Binder design against an SCP2 sterol-binding domain-containing protein

The target is the SCP2 sterol-binding domain-containing protein from Alphaproteobacteria bacterium.

Target sequence: MYSVGMSLEDLQQKIMTKLSLAPPLGAKIKFDCGEDGLILLDGTGPAPVFSTGAAAEAEADTTMHCTAETLRGIAAGTTDPTLAYMTGSLRIEGSLGYALKLAGILGD

Starting minibinder: HLSDEEIEEKADEAYERYVEIVEAADPDEYDRLERYFYRLVIRIYEQLGLTDPEEIRRRARRLRRRLRRFLRRRRQ

Co-folded model of the target and the binder:
């Protein structure tokens, strides 16, 4: 069975699509996937903006720590973000409210 | 492989994290959130290694009652 995992670009596009269907986030959220990379989502402007690499090290209101596999599952709707948070597969630093708001949008 | 004590410690941690979610929610959602919690806790006990459905449901009902008491106090 081949992996159903998304590339980093596909993951960003999936998140962008879901955010475009939701009210503005109003915050910056960092996805820290460890060795798989760091992504900064700037949701404070009129449209969401993604940054990677050195630019993704900027300050954020919330940092979500999880594996890339967990993040892909949440974005694809195959991983329940509430369950991931309860079990520790998703760790949240900073604003829990913004993290849960985003997780709810992605779990849709 | 997890001891019974470790299983209950992780279930307690999961409960406390769910309480954080409930604290941010509208009281009109409490009934839905309580039923959702029960389903999630069953999955958590399965992930922690329990296999006896009756034992899983017994432990999940205990945590659900704990949440129900918490929710009742918040409505007062």
């Amino acid at each position: 069975m081949y992996s159903v995992g998304m590339s980093l670009e596909d993951l960003q596009q999936k998140i962008m699509t879901k955010l475009s269907l939701a009210p503005p986030l109003g915050a910056k959220i960092k996805f820290d996937c460890g060795e798989d990379g760091l992504i900064l989502l700037d949701g404070t402007g009129p449209a969401p903006v993604f940054s990677t690499g050195a630019a993704a090290e900027a300050e954020a209101d919330t940092t979500m720590h999880c594996t890339a596999e967990t993040l892909r599952g949440i974005a694809a709707g195959t991983t329940d973000p509430t369950l991931a948070y309860m079990t520790g597969s998703l760790r949240i630093e900073g604003s829990l409210g913004y993290a849960l708001k985003l997780a709810g949008i992605l779990g849709d | 492989h997890l001891s019974d004590e470790e299983i209950e410690e992780k279930a307690d941690e999961a409960y406390e994290r769910y309480v954080e979610i409930v604290e941010a929610a509208d009281p009109d959602e409490y009934d839905r959130l309580e039923r959702y919690f029960y389903r999630l806790v069953i999955r958590i006990y399965e992930q922690l290694g329990l296999t006896d459905p009756e034992e899983i449901r017994r432990r999940a009902r205990r945590l659900r009652r704990r949440l129900r008491r918490f929710l009742r106090r918040r409505r007062q």

Every structure and binding outcome here is computed, and none has been measured.

1. What happens when the starting design, our first reference, takes E20W, F37Y and R43H? Computed binding goes down. The binder's Glu20 hydrogen-bonds to target Tyr85, whereas tryptophan only grazes that residue and target Leu96. Binder positions 37 and 43 keep their packing against target Met86 and Leu83, respectively. The missing hydrogen bond is the visible change, but that does not make it the cause, and any of the three substitutions could be responsible. None is kept.

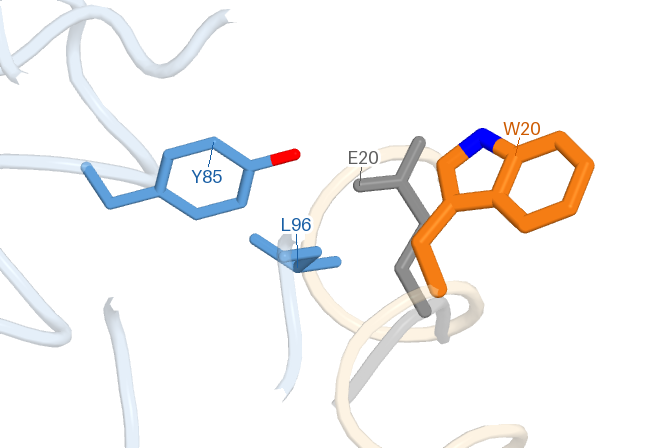
E20W beside target Tyr85 and Leu96, with the old side chain in gray, the new one in orange and target residues in blue. Only one of the repeated predictions is pictured each time, with dashes for its possible hydrogen bonds; only those that persist from model to model count as bonds in the text.

2. How does a variant with I21L, Y36R and R43Q compare? Predicted affinity is about the same, so the reference stays. On the binder's first helix, Leu21 still rests on target Tyr85 but trades target Leu100 for Leu96. On the second, Arg36 replaces the tyrosine's hydrogen bond to target Asp80 with a salt bridge and hydrogen-bonds to target Thr82, while Gln43 loosens its position's hold on target Leu83. A positive hydrogen-bond donor seems a workable alternative beside this acidic, polar patch.

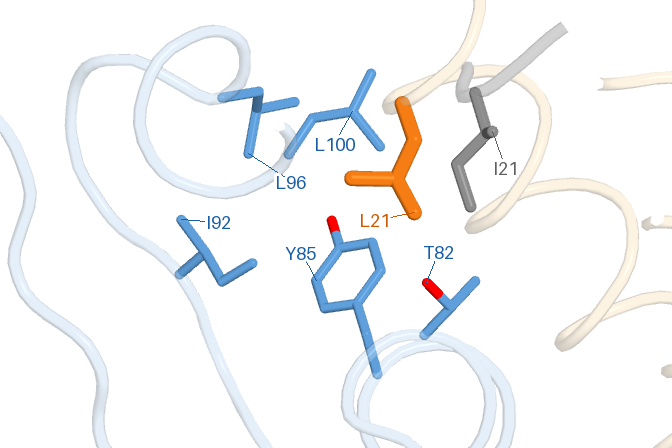
I21L among target Thr82, Tyr85, Ile92, Leu96 and Leu100.

3. What do A11M, Y18L and I44M do together? They bring a predicted gain, and all three enter the new reference. The binder's Leu18 keeps the tyrosine's contact with target Met86 but gives up Thr82, and its Met44 stays on target Met86 and Thr87 while leaving Leu83. Binder Phe37 also loses target Met86, and position 11 has no lasting target contact before or after. Leucine and flexible methionine may fit more comfortably around Met86, but the contacts alone do not explain the gain.

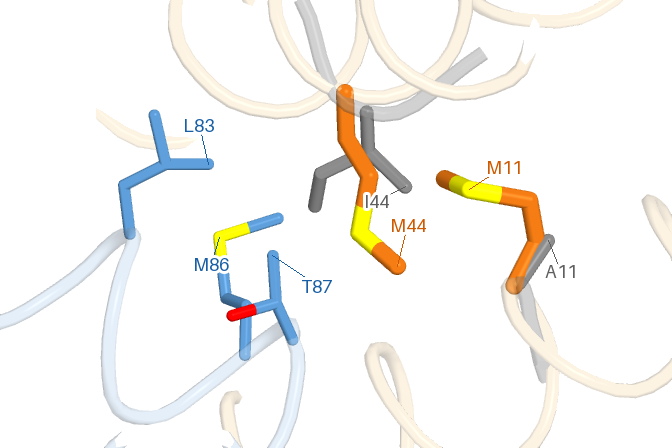
I44M and A11M, shown with target Leu83, Met86 and Thr87.

4. Where do A24L and L40F take this reference? To a large predicted loss, and both are dropped. In the reference, binder Ala24 lies at the fringe of the interface, just brushing target Leu100, while binder Leu40 sits against target Thr82 and Met86. The variant cannot be placed reliably on the target, so its contacts are unknown. A rigid aromatic ring may crowd the space that leucine fills, although the two substitutions are not separated.

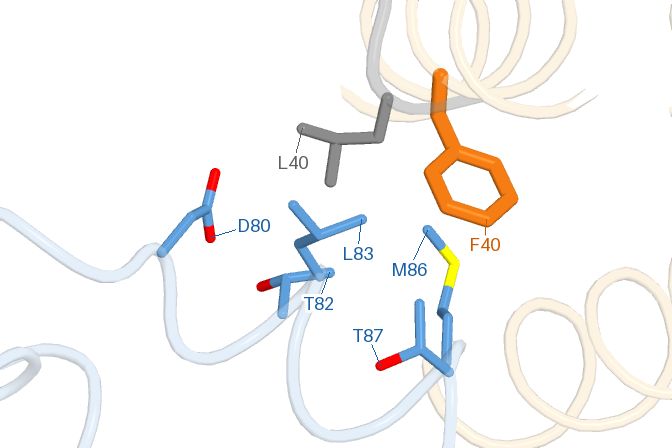
L40F near target Asp80, Thr82, Leu83, Met86 and Thr87.

5. What would you expect from A25S with Q47M? The pair is computed to be favorable and is carried into the reference. Gln47, on the binder's second helix, only skims target Leu83 and Thr87, whereas Met47 settles against Leu83 as binder Arg43 eases away from it. In the binder's loop, Ser25 gains a faint contact with target Leu100. Giving a leucine a nonpolar partner is a plausible source of the gain, though the serine may contribute.

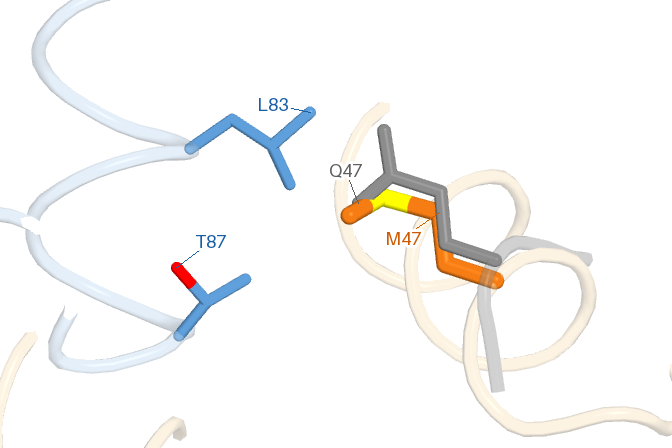
Q47M beside target Leu83 and Thr87.

6. Do E20K, A24Y and R43Q move the prediction? Computed binding holds roughly level, and the reference stands. The binder's Lys20 loses the hydrogen bond to target Tyr85, while its Tyr24 reaches beyond target Leu96 to Gly97 and Leu100, and its Gln43 lies against target Leu83. Elsewhere, binder Arg17 adds a hydrogen bond to the backbone of target Met86, and binder Leu40 leaves target Asp80. These changes may cancel, or each may matter little.

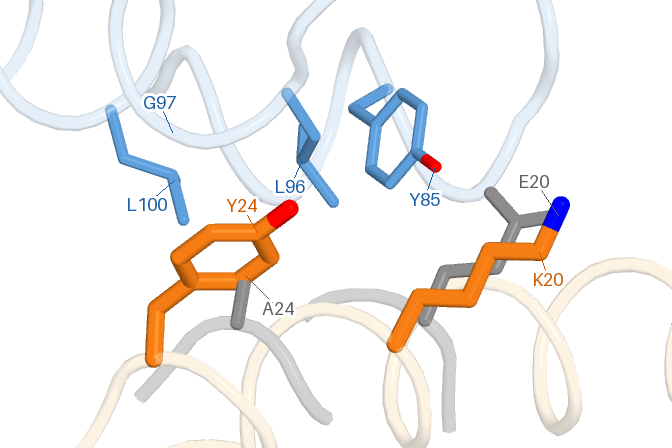
A24Y and E20K with target Tyr85, Leu96, Gly97 and Leu100.

7. What comes of combining A14I, I21Y and M47Q? Predicted affinity is much lower, and the variant is set aside. In the reference, binder Ala14 meets target Met86, Ile21 spans target Tyr85 and Leu100, and Met47 covers target Leu83. No dependable complex emerges after the change. The larger side chains at 14 and 21 may overfill a close-fitting helix face, and restoring glutamine at 47 probably weakens a nonpolar contact as well.

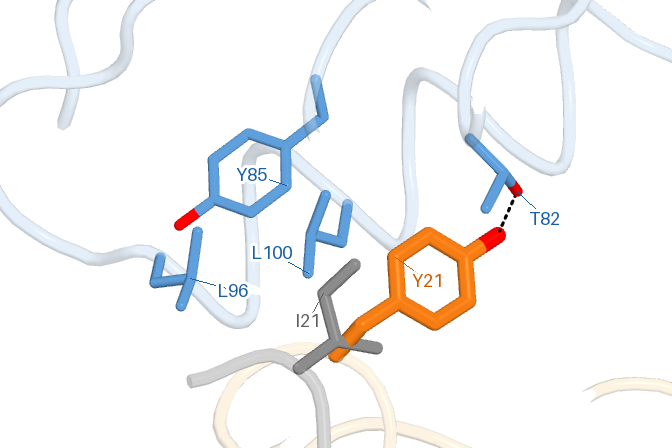
I21Y among target Thr82, Tyr85, Leu96 and Leu100.

8. How does the binder fare with R17Q, L18Y and L40Y? Computed binding goes down sharply, so none is retained. The reference's Arg17 lies along target Tyr85 and hydrogen-bonds to its backbone, its Leu18 touches target Met86, and its Leu40 nestles against target Asp80, Thr82 and Met86. The variant has no trustworthy bound arrangement to compare. Since Tyr18 is accommodated in the starting design, suspicion falls more on the shorter side chain at 17 or the ring at 40.

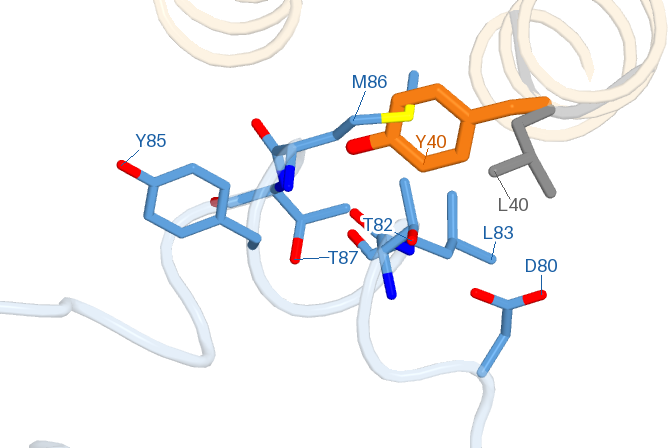
L40Y, with the variant laid onto the earlier design's pose, near target Asp80, Thr82, Leu83 and Met86.

9. What about E20R with R43Q? There is no clear predicted gain or loss, and the reference is unchanged. The binder's Arg20 only brushes target Tyr85 and Leu96, and its Gln43 sits more firmly on target Leu83 than arginine does. As in variant 6, binder Arg17 gains a hydrogen bond to the target's Met86 backbone and binder Leu40 loses target Asp80. With two charge reversals tolerated in this company, the hydrogen bond from Glu20 looks dispensable.

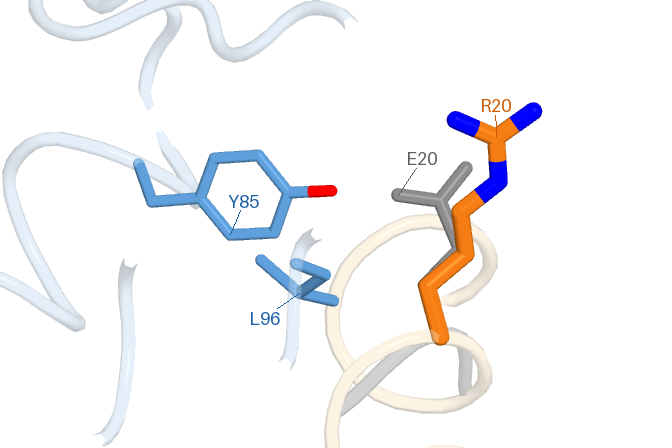
E20R beside target Tyr85 and Leu96.

10. Which way do A14L, I21F and F37H push the design? They are computed to be strongly unfavorable and are discarded. The original side chains give the binder nonpolar contacts with target Met86 from position 14, Tyr85 and Leu100 from 21, and Thr82 from 37. Where the variant would sit is uncertain. Like variant 7, it enlarges Ala14 and puts a ring at 21, which suggests crowding without telling us at which position, or what the histidine contributes.

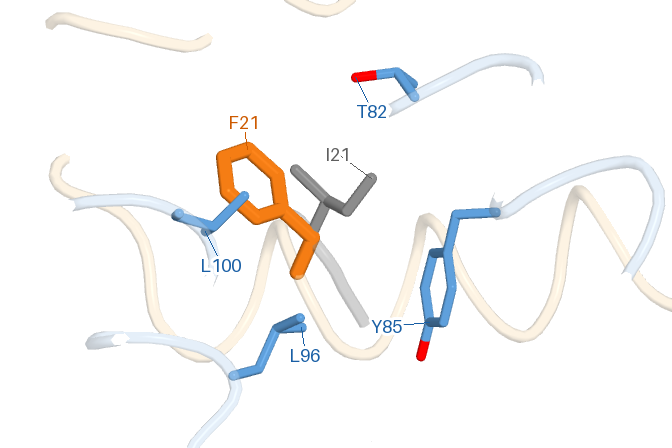
I21F, superimposed on the earlier design's pose, with target Thr82, Tyr85, Leu96 and Leu100.

11. And if L40Y and M47Q are the only substitutions? The result is a large predicted loss, leaving the reference in place. The binder's Leu40 normally contacts target Asp80, Thr82 and Met86, and its Met47 contacts target Leu83, but now the prediction settles on no convincing interface. Earlier references carry Gln47 and still form a modelled complex, so tyrosine at 40 is the likelier cause, perhaps because it is too bulky for that space.

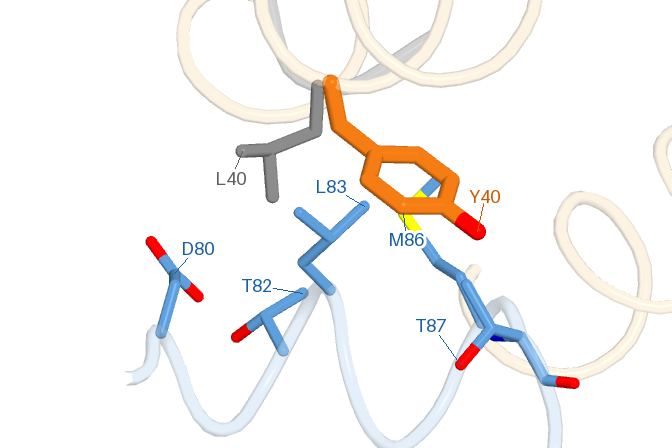
L40Y, overlaid on the earlier design's pose, with target Asp80, Thr82, Leu83, Met86 and Thr87.

12. What follows from R17E, F37A and V41Y? Predicted affinity is far lower, and nothing is carried forward. With no reliable placement for the variant, we can reason only from the reference. A glutamate side chain cannot donate binder Arg17's hydrogen bond to the backbone of target Tyr85. Alanine removes the binder's Phe37 ring from target Thr82, and tyrosine adds bulk where binder Val41 just reaches target Met86. Any of these could contribute.

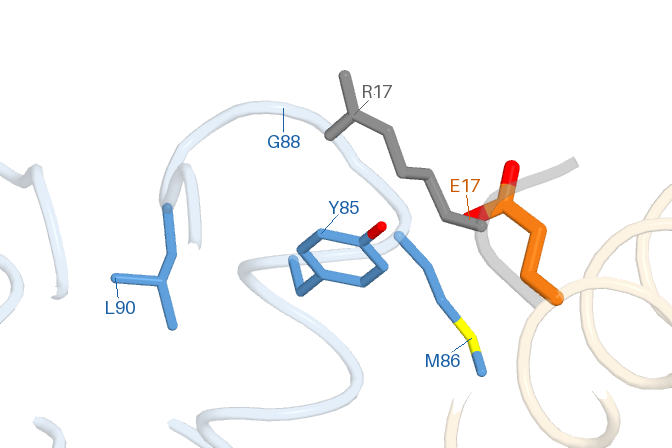
R17E near target Tyr85, Met86, Gly88 and Leu90.

13. How do S25Q and Y36I play out? Computed binding falls steeply, and the pair is left behind. The binder's Ser25 makes only glancing contact with target Leu100, but its Tyr36 both leans on and hydrogen-bonds to target Asp80 and Thr82. The variant's position on the target is unresolved. Isoleucine offers that polar patch no side-chain hydrogen bond, which may explain the loss, although an effect of the loop substitution cannot be excluded.

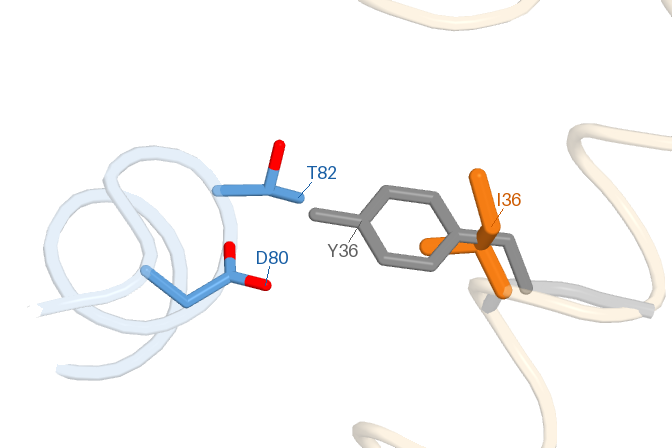
Y36I, placed on the earlier design's pose, beside target Asp80 and Thr82.

14. What is the effect of A24E, Y36L and L40M? This set is computed to be highly unfavorable and is not adopted. Here the new contacts can be read. Binder Glu24 keeps target Leu96, and binder Met40 keeps target Asp80 and Met86 while exchanging Thr82 for Leu83. Binder Leu36 still touches target Thr82 but loses Asp80 and the tyrosine's hydrogen bonding. An aliphatic residue at 36 is again a suspect, though a charge beside Leu96 or the altered packing at 40 could also be costly.

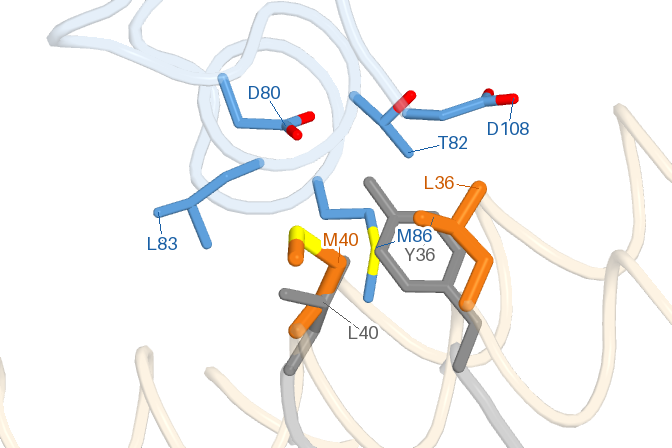
L40M and Y36L with target Asp80, Thr82, Leu83 and Met86.

15. Where does A24I with Y36N land? Predicted affinity is essentially unchanged, and the reference remains. The binder's Ile24 rests on target Leu96 as alanine does. Its Asn36 makes no persistent contact with the target, but binder Arg39 now forms a salt bridge with target Asp80. Tyrosine itself is therefore replaceable. A reasonable inference, which also fits Arg36 in variant 2, is that Asp80 needs a polar partner and can accept one from more than one position.

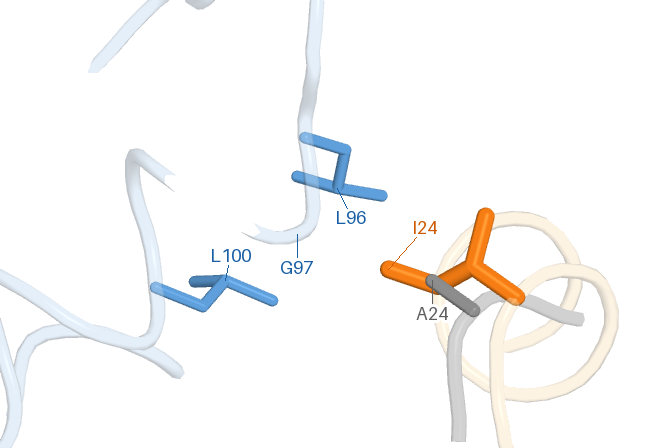
A24I beside target Leu96, Gly97 and Leu100.

16. What do R17E and A24V produce? A large predicted loss, so neither is kept. In the reference, binder Arg17 engages target Tyr85 and binder Ala24 meets target Leu96, while the variant yields no credible binding geometry. Because position 24 accepts tyrosine and isoleucine in other variants, R17E is the more probable cause. Glutamate is shorter, oppositely charged and unable to donate a hydrogen bond to a backbone carbonyl.

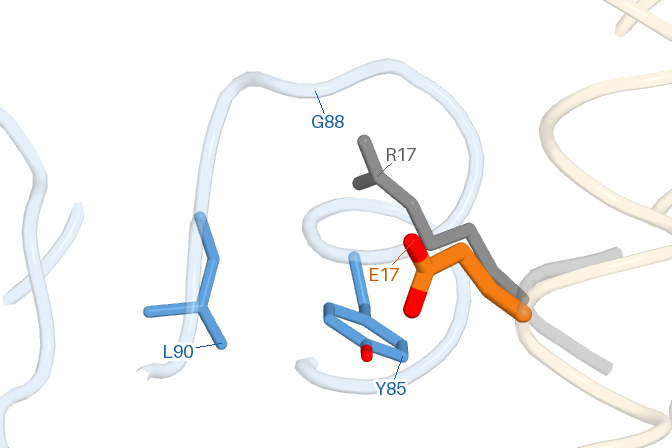
R17E, laid onto the earlier design's pose, near target Tyr85, Gly88 and Leu90.

The best design overall is variant 5, which carries A11M, Y18L, A25S, I44M and Q47M. It has a confidently modelled interface and higher predicted affinity than the start.

Its sequence: HLSDEEIEEKMDEAYERLVEIVEASDPDEYDRLERYFYRLVIRMYEMLGLTDPEEIRRRARRLRRRLRRFLRRRRQ

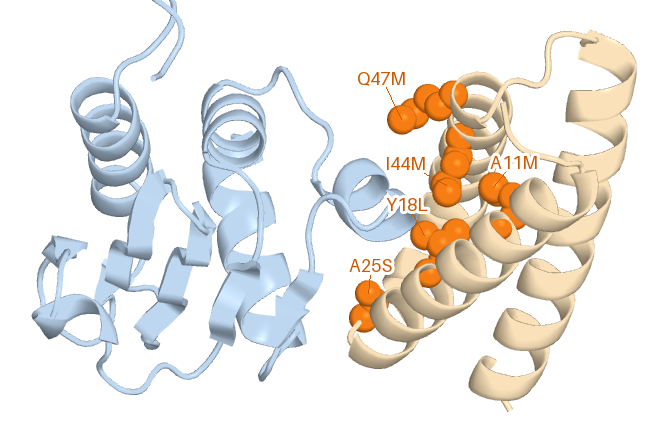
The whole final complex, with the target in pale blue, the binder in pale orange and side chains that differ from the start as orange spheres.

What, then, does this target want from a binder? The predictions favor a close nonpolar fit around target Met86, supplied by binder Ala14, Leu18, Leu40 and Met44. Binder Met47 extends that surface to target Leu83, Phe37 to target Thr82, and Ile21 to target Tyr85 and Leu100. They also favor a long hydrogen-bond donor, Arg17, for the target's Tyr85 backbone, and a polar partner for target Asp80, whether binder Tyr36 or an arginine at 36 or 39. Binder positions 20, 24 and 43 appear more forgiving.

The predictions argue against aromatic rings at binder position 40, glutamate at 17, isoleucine or leucine at 36, and a larger residue at 14 combined with a ring at 21. Each of these appears only alongside other substitutions, so the warnings are inferences from recurring patterns.